The target is a bacterial protein of the ArsC family of transcriptional regulators, and the sequence used may be only one domain of it.

Target sequence: MIQIFGTKKCKESAKALRFFKERNIKVHFVDLADKGISKGELQNISRSVPLAELIDIESREYEKLNLKYMKFNPEDEIIAHPLIIKTPIVRAGKRASCGLKPEVWGEMALAEDV

The binder is a minibinder of 68 residues, built around two helices joined by a loop.

Starting binder sequence: QQHQQQAADADDDQFYEIIMKVLKEGDAEGDDEFIYELIGDALEYAERNGDEEARREVEELRRRYAAR

A model of the two together, with the target as the first chain:
């Protein structure tokens, strides 16, 4: 089972979703415009991708919050403002990736075959 | 065997919505090959579901991209 955190307007999220659907791998898509991400989910993801790397410093939400001028806790800010996340986040068990990573998605897809 | 097709249909509906949003909002800078892949996926969706309205909408989008 693959979980994707993304948005419906993000083409990179669509690329990830298409990648796994082509391979007949079931995907659970989490729309970050609709839902947040939990602390447990972030802790799982952070075993592969440092929390600071999940933040899209070029996103409109990041700029709106003026985060570049502040010290902040990445976990707290991501939970409070999930739209600062760099989409897609792709999660497969203990593994996760952030952004456009088709080579990593390929490794995840192979592991899901058994 | 056909029961899993219903679960795939639910995932298909969500995927189709995402495809159409990407195609309509033009978030496809420099990705012409990907755009035509998405158009193909959307047409396949419409055919699988017998959805004539969806097929017409996707064909209109295809014509728009071809005329660019």
């Amino acid at each position: 089972m693959i979980q994707i955190f993304g948005t419906k307007k993000c083409k990179e999220s669509a690329k990830a979703l298409r990648f796994f659907k082509e391979r007949n791998i079931k995907v659970h898509f989490v729309d970050l415009a609709d839902k947040g991400i939990s602390k447990g989910e972030l802790q799982n993801i952070s075993r592969s991708v440092p929390l600071a790397e999940l933040i899209d410093i070029e996103s409109r939400e990041y700029e709106k919050l003026n985060l570049k001028y502040m010290k902040f806790n990445p976990e707290d800010e991501i939970i409070a403002h999930p739209l600062i996340i760099k989409t897609p986040i792709v999660r497969a068990g203990k593994r996760a990736s952030c952004g456009l990573k088709p080579e990593v998605w390929g490794e995840m897809a192979l592991a899901e075959d058994v | 065997q056909q029961h899993q097709q219903q679960a795939a249909d639910a995932d298909d509906d969500q995927f189709y919505e995402i495809i159409m949003k990407v195609l309509k909002e033009g978030d496809a800078e420099g990705d012409d090959e990907f755009i035509y892949e998405l158009i193909g996926d959307a047409l396949e969706y419409a055919e699988r579901n017998g959805d004539e309205e969806a097929r017409r909408e996707v064909e209109e989008l295809r014509r728009r991209y071809a005329a660019r």

Everything that follows, structures and binding effects alike, was computed; nothing was measured, and whether any of these designs really binds is unknown.

In the starting model, the binder lay across a strongly basic patch of the target. Much of that patch is helix, with K11, A14, K15, L17, R18 and K21 of the target facing the binder. Beside it sit the target's strand residue F29 and the loop residues K8, K9 and K26. The binder met this surface with many acids. On its first helix, D11 paired with target K26, D12 with target K21, and E17 with target K8. On its loop, D31 paired with target K11 and K15, and on its second helix E37 and D41 both paired with target R18. Between the charges lay greasier contacts: binder F15 against target L17, R18 and K21, binder I18 against target K8 and F29, and binder F34 against target A14 and K15. Each swap below was tried on the best design so far.

The first design carried E37D, on the second helix. If we introduce E37D, what we will see is steady binding, according to the prediction. E37 rested against target R18 and formed a salt bridge with it, and D37 did both as well. Aspartate is one carbon shorter but keeps the negative charge, which is probably why little changed. The starting design remained the best so far.

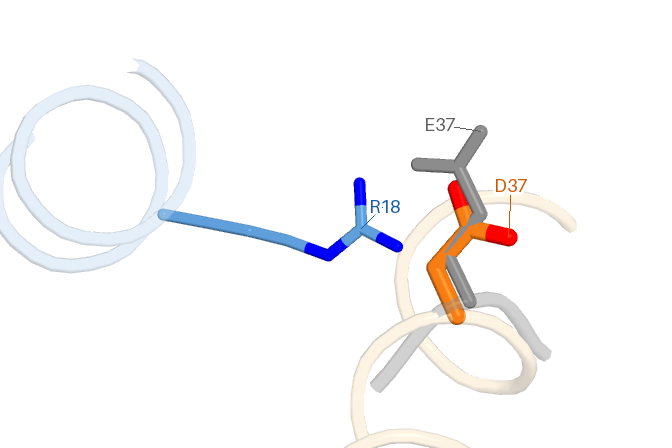
The E37D swap beside target R18, with the old side chain in gray, the new one in orange and the target in blue. In every panel, a dashed line is a polar contact in that particular model; only those that persist from model to model count as bonds in the text.

Next came three swaps together, Q14D/E37A/L38R. So here's the deal with the Q14D/E37A/L38R variant: it was predicted to bind the target far worse. Q14, on the first helix, had been lying against target F29; E37 held target R18; and L38 only grazed R18. With the swaps in place, the model gave no dependable placement for the binder, so there were no new contacts to read. A likely contributor is charge, since E37A removed an acid near R18 and L38R added a second positive group there, but the three effects can't be separated. None was kept.

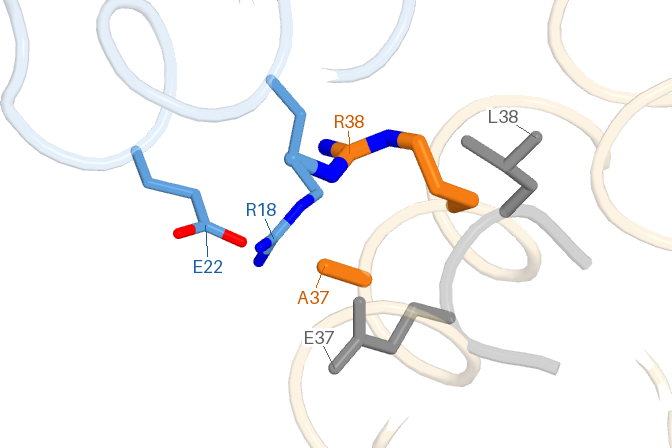
The E37A and L38R swaps, drawn with target R18 and E22.

The next design paired two first-helix swaps, D12E/I18W. For the binder in complex with the target, D12E/I18W was, by prediction, a strongly affinity-reducing change. D12 had made a salt bridge with target K21, while I18 had filled a spot against target K8 and F29. The variant had no trustworthy docked position. D12E keeps its charge, so the bulk of tryptophan in place of isoleucine is the easier suspect, though the pair was never split. The starting design stayed in front.

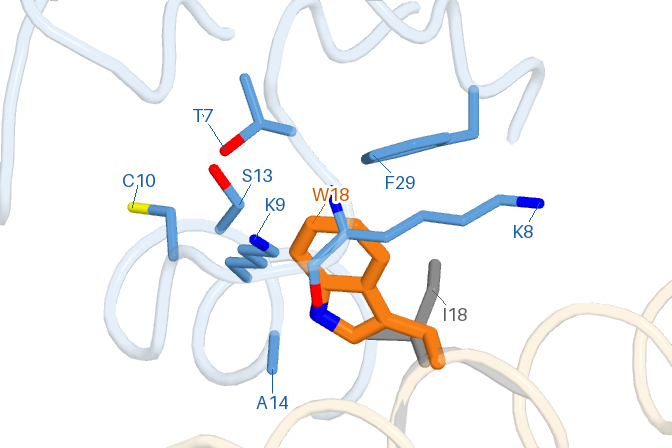
The I18W swap laid onto the earlier design's pose, near target K8, A14 and F29.

F34R changed the second helix, where F34 sat on target A14 and K15. If we introduce F34R, what we will see is far looser binding in the model. Again the binder's position could not be predicted with any confidence. Here a single swap was responsible, and the chemistry offers a plausible reason: arginine puts a positive charge where target K11 and K15 are already positive. The swap was dropped.

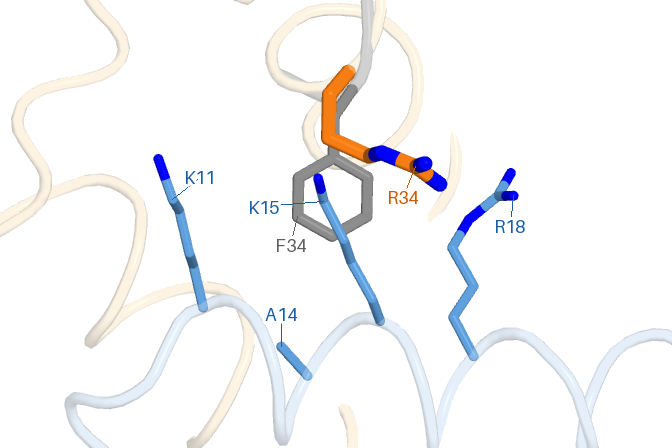
The F34R swap laid onto the earlier design's pose, near target K11, A14, K15 and R18.

The same position was then given a different side chain, F34I. So here's the deal with the F34I variant: it was predicted to bind the target about the same. I34 rested on target K11 and K15 rather than A14 and K15. Around it the salt bridges were reshuffled: binder D31 let go of target K11 and K15, while binder D32 picked up K11 and binder E37 picked up K15. Isoleucine is still greasy and uncharged, which may be why the site tolerated it. With no gain, F34 stayed.

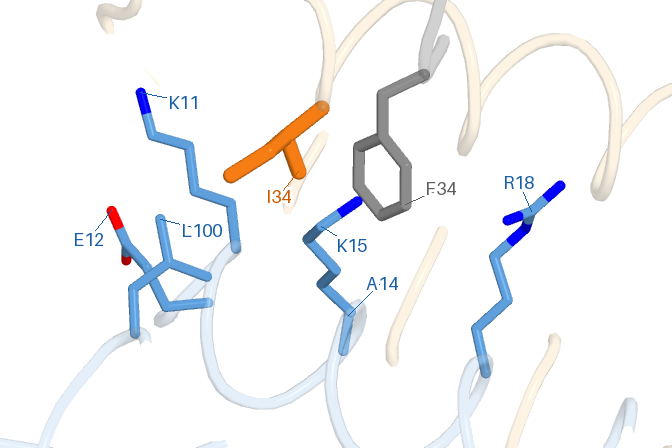
The F34I swap, drawn with target K11, A14 and K15 among its neighbors.

D12N/I18S returned to the two first-helix positions. For the binder in complex with the target, D12N/I18S was a strongly affinity-reducing change, again by prediction. The original D12 paired with target K21 and the original I18 lay on target K8 and F29; the variant had no reliable pose in which to look for replacements. Asparagine lacks the charge for a salt bridge, and serine is small and polar where isoleucine was greasy. Either loss could matter, and the test doesn't say which did. Both original residues stayed.

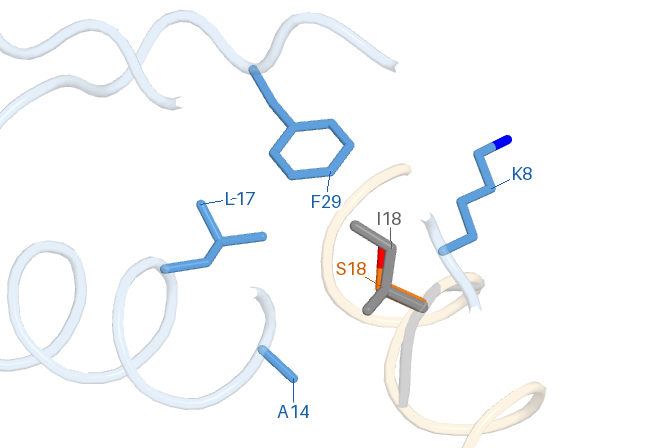
The I18S swap laid onto the earlier design's pose, near target K8, A14, L17 and F29.

Q14V tested the first-helix residue that lies against target F29. If we introduce Q14V, what we will see is steady binding, as far as the model can tell. V14 lay against F29 just as Q14 had. Valine can offer a ring a greasy surface, which may make up for the lost polar group. The starting design was still the best so far.

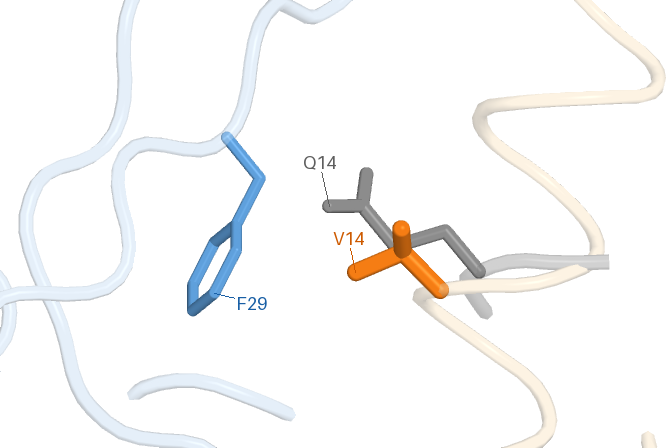
The Q14V swap beside target F29.

The next design joined D11F/F15Y, both on the first helix. So here's the deal with the D11F/F15Y variant: it was predicted to bind the target better. D11 had made a salt bridge with target K26. F11 gave that up and spread over target L17, K21, K26 and V27. Y15 kept the contacts of F15, on target L17, R18 and K21. The broader greasy cover from F11 may have outweighed the lost charge pair, but a share for Y15 can't be ruled out. Both swaps were carried forward.

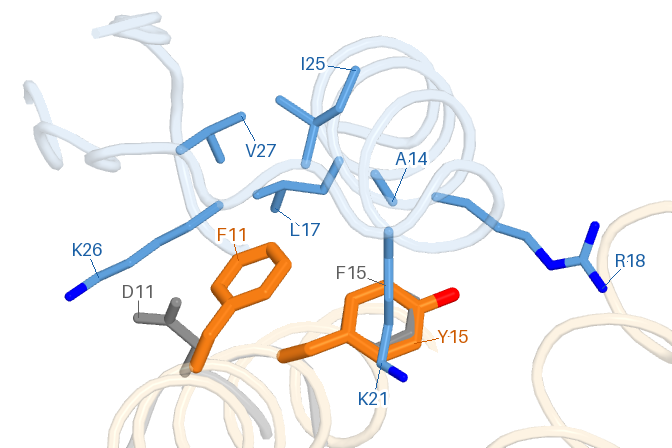
The D11F and F15Y swaps, drawn with target L17, R18, K21, K26 and V27 among their neighbors.

On that new background came F11E/I18V/K21S, all on the first helix. For the binder in complex with the target, F11E/I18V/K21S was predicted to be an affinity-enhancing change. E11 touched less of the target than F11, resting on K26, but its side chain hydrogen-bonded to the backbone of target V27. V18 stayed on target L17 and F29 and exchanged K8 for A14. Binder K21 had been resting on target K8, lysine against lysine; S21 still touched K8 and added a side-chain hydrogen bond to its backbone. The new polar contacts and the loss of a crowding positive charge are reasonable explanations, though the credit can't be divided. All three swaps were kept.

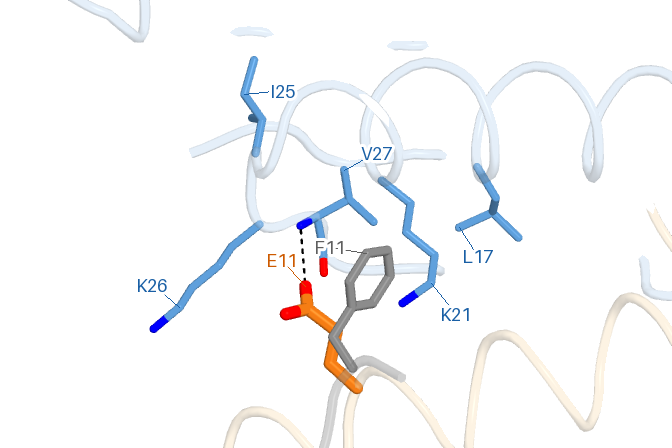
The F11E swap, drawn with target L17, K21, K26 and V27 among its neighbors.

D31Q changed the loop acid that paired with target K11 and K15. If we introduce D31Q, what we will see is looser binding, the model predicted. Q31 had no lasting contact with the target, and the hydrogen bond from E11 to the backbone of target V27 disappeared too. Glutamine is polar but uncharged, so it can't form a salt bridge with the two lysines, which probably explains much of the drop. D31 stayed.

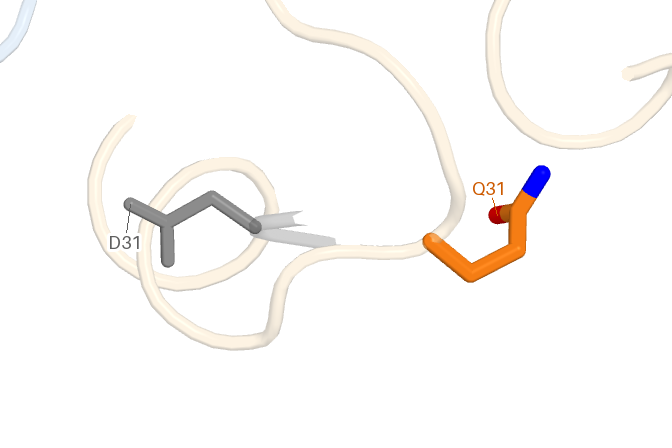
The D31Q swap, with the old binder laid onto the new pose and no target residue close enough to be drawn.

A28L was also a loop swap. So here's the deal with the A28L variant: it was predicted to bind the target better. A28 had only brushed target K11, while L28 settled firmly against it. The larger greasy side chain could plausibly cover the carbon chain of the lysine. L28 was carried forward.

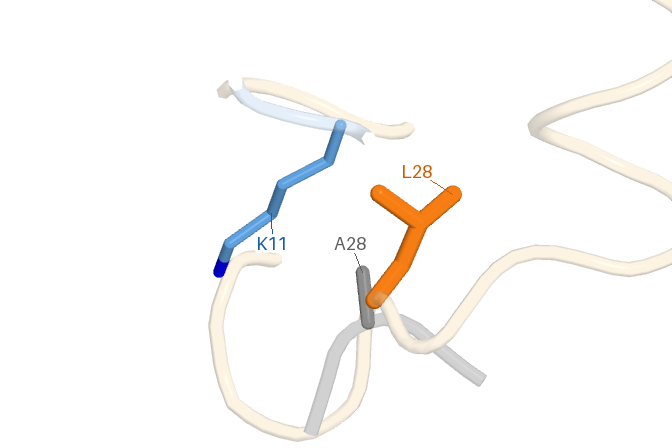
The A28L swap beside target K11.

Q14Y/E37D combined a new residue at position 14 with a swap seen earlier. For the binder in complex with the target, Q14Y/E37D was predicted to be a strongly affinity-reducing change. Q14 now made a side-chain hydrogen bond to the backbone of target F29 as well as lying against it; Y14 kept only the second contact. D37 held target R18 just as E37 had. Elsewhere, V18 came off F29, and V22 lost its backbone-to-backbone hydrogen bond with target K8. E37D alone had looked neutral on the starting design, so suspicion falls on the bulkier tyrosine, but the background had changed and the pair wasn't split. Neither swap was kept.

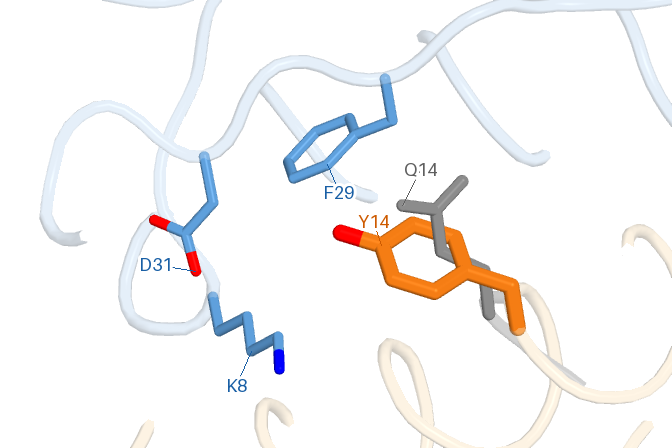
The Q14Y swap, drawn with target K8, F29 and D31.

Next were two loop swaps, G26A/D31E. If we introduce G26A/D31E, what we will see is tighter binding, by the model's estimate. A26 grazed target K9 and K11, little more than G26 had done with K9. E31 kept both salt bridges, to target K11 and K15, and also lay against K11. The longer acid may simply reach the lysines more fully, though A26 could have helped. Both swaps joined the best design so far.

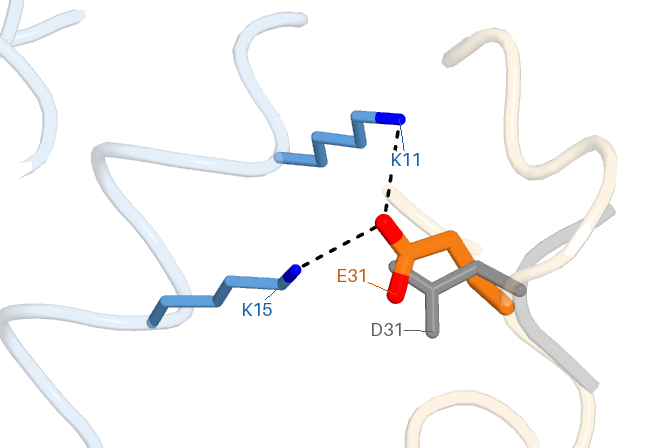
The D31E swap beside target K11 and K15.

V22A/F34M touched both helices. So here's the deal with the V22A/F34M variant: it was predicted to bind the target far worse. V22 had lain on target K11 and A14 while its backbone hydrogen-bonded to that of target K8, and F34 had covered target A14 and K15. The variant had no pose worth reading. Both swaps changed greasy contacts, and alanine is clearly smaller than valine, but which one did the harm is unknown. Both were dropped.

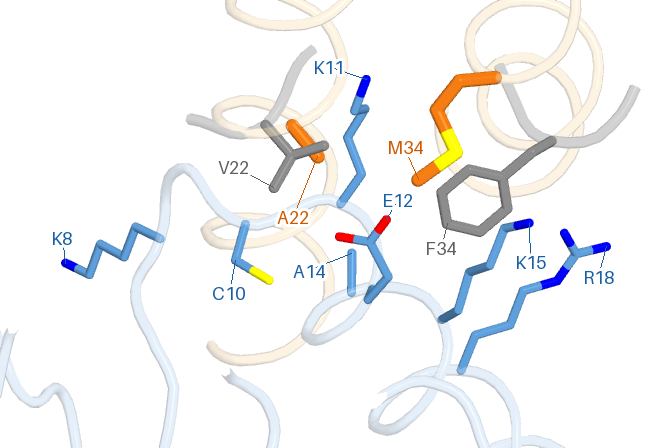
The V22A and F34M swaps, drawn with target K8, K11, A14 and K15 among their neighbors.

L43F sat on the second helix. For the binder in complex with the target, L43F was an affinity-neutral change in the prediction. Neither L43 nor F43 had a lasting contact with the target, so a swap of one greasy residue for another had little to act on. L43 stayed.

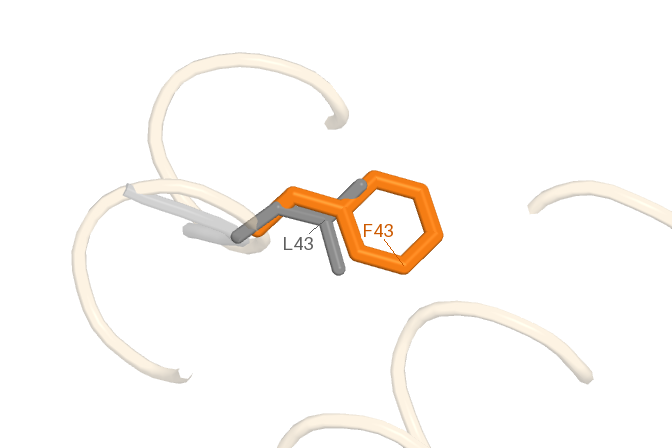
The L43F swap, with no target residue close enough to be drawn.

A10P/Y36E placed one swap on each helix. If we introduce A10P/Y36E, what we will see is steady binding, at least in the model. Neither position met the target before or after, which fits the quiet result. The original residues were kept.

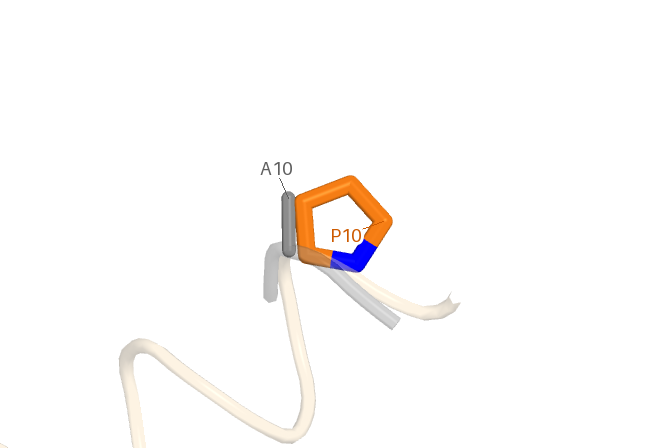
The A10P swap, with no target residue close enough to be drawn.

D41S changed the second-helix acid that paired with target R18. So here's the deal with the D41S variant: it was predicted to bind the target worse. S41 barely reached R18, and the salt bridge was gone. Serine has no charge to offer the arginine, so the lost pairing is the likely reason, even with E37 still holding R18. D41 stayed.

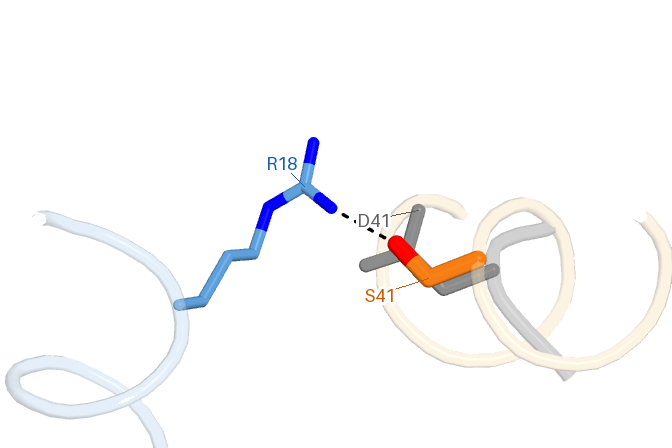
The D41S swap beside target R18.

That was the last swap, so the overall best is the design that took on G26A/D31E. Compared with the start, it carries D11E, F15Y, I18V, K21S, G26A, A28L and D31E, and it was predicted to bind far better.

Best binder sequence: QQHQQQAADAEDDQYYEVIMSVLKEADLEGEDEFIYELIGDALEYAERNGDEEARREVEELRRRYAAR

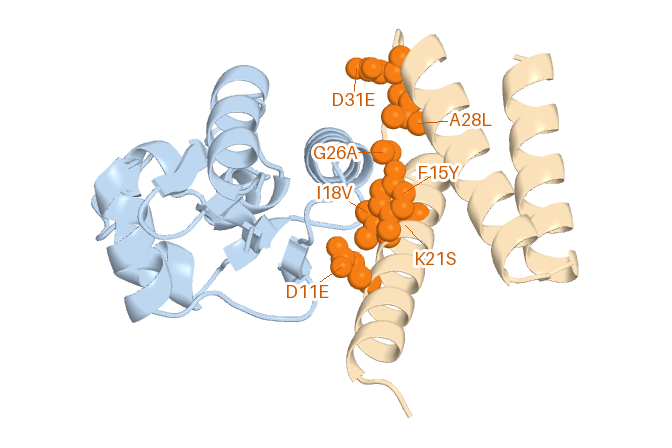
The whole complex, with the target in pale blue, the binder in pale orange, and the side chains that differ from the start as orange spheres.

What does this target want from a binder? Above all, the predictions favor acids set against its lysines and arginines. Position 31 needs a charged acid to hold target K11 and K15: glutamine lost ground, while glutamate did well alongside G26A. Position 41 wants its acid for target R18. Position 37 faces the same arginine, and there aspartate served about as well as glutamate when tried alone. D12 and E17 pair with target K21 and K8, but D12 was only ever changed together with I18, and E17 was never changed.

Between the acids, the predictions favor greasy side chains of the right size. Position 34 accepted phenylalanine or isoleucine but not arginine; methionine was tried only alongside V22A, so it remains an open question. Position 18 did well with valine in a group of swaps, while tryptophan and serine appeared only in designs that fared badly. Leucine at position 28 is the clearest single gain, covering target K11. Position 14 took glutamine or valine against target F29, and tyrosine there looks risky. At positions 11 and 21, side chains that hydrogen-bond to the target's backbone came with an improvement, though as part of a group.

The main thing to avoid is added positive charge facing this basic patch. Binder R48 still sits near target K21, a like-charge neighbor that was never tested. Positions 10, 36 and 43 don't touch the target, and the swaps tried there changed little.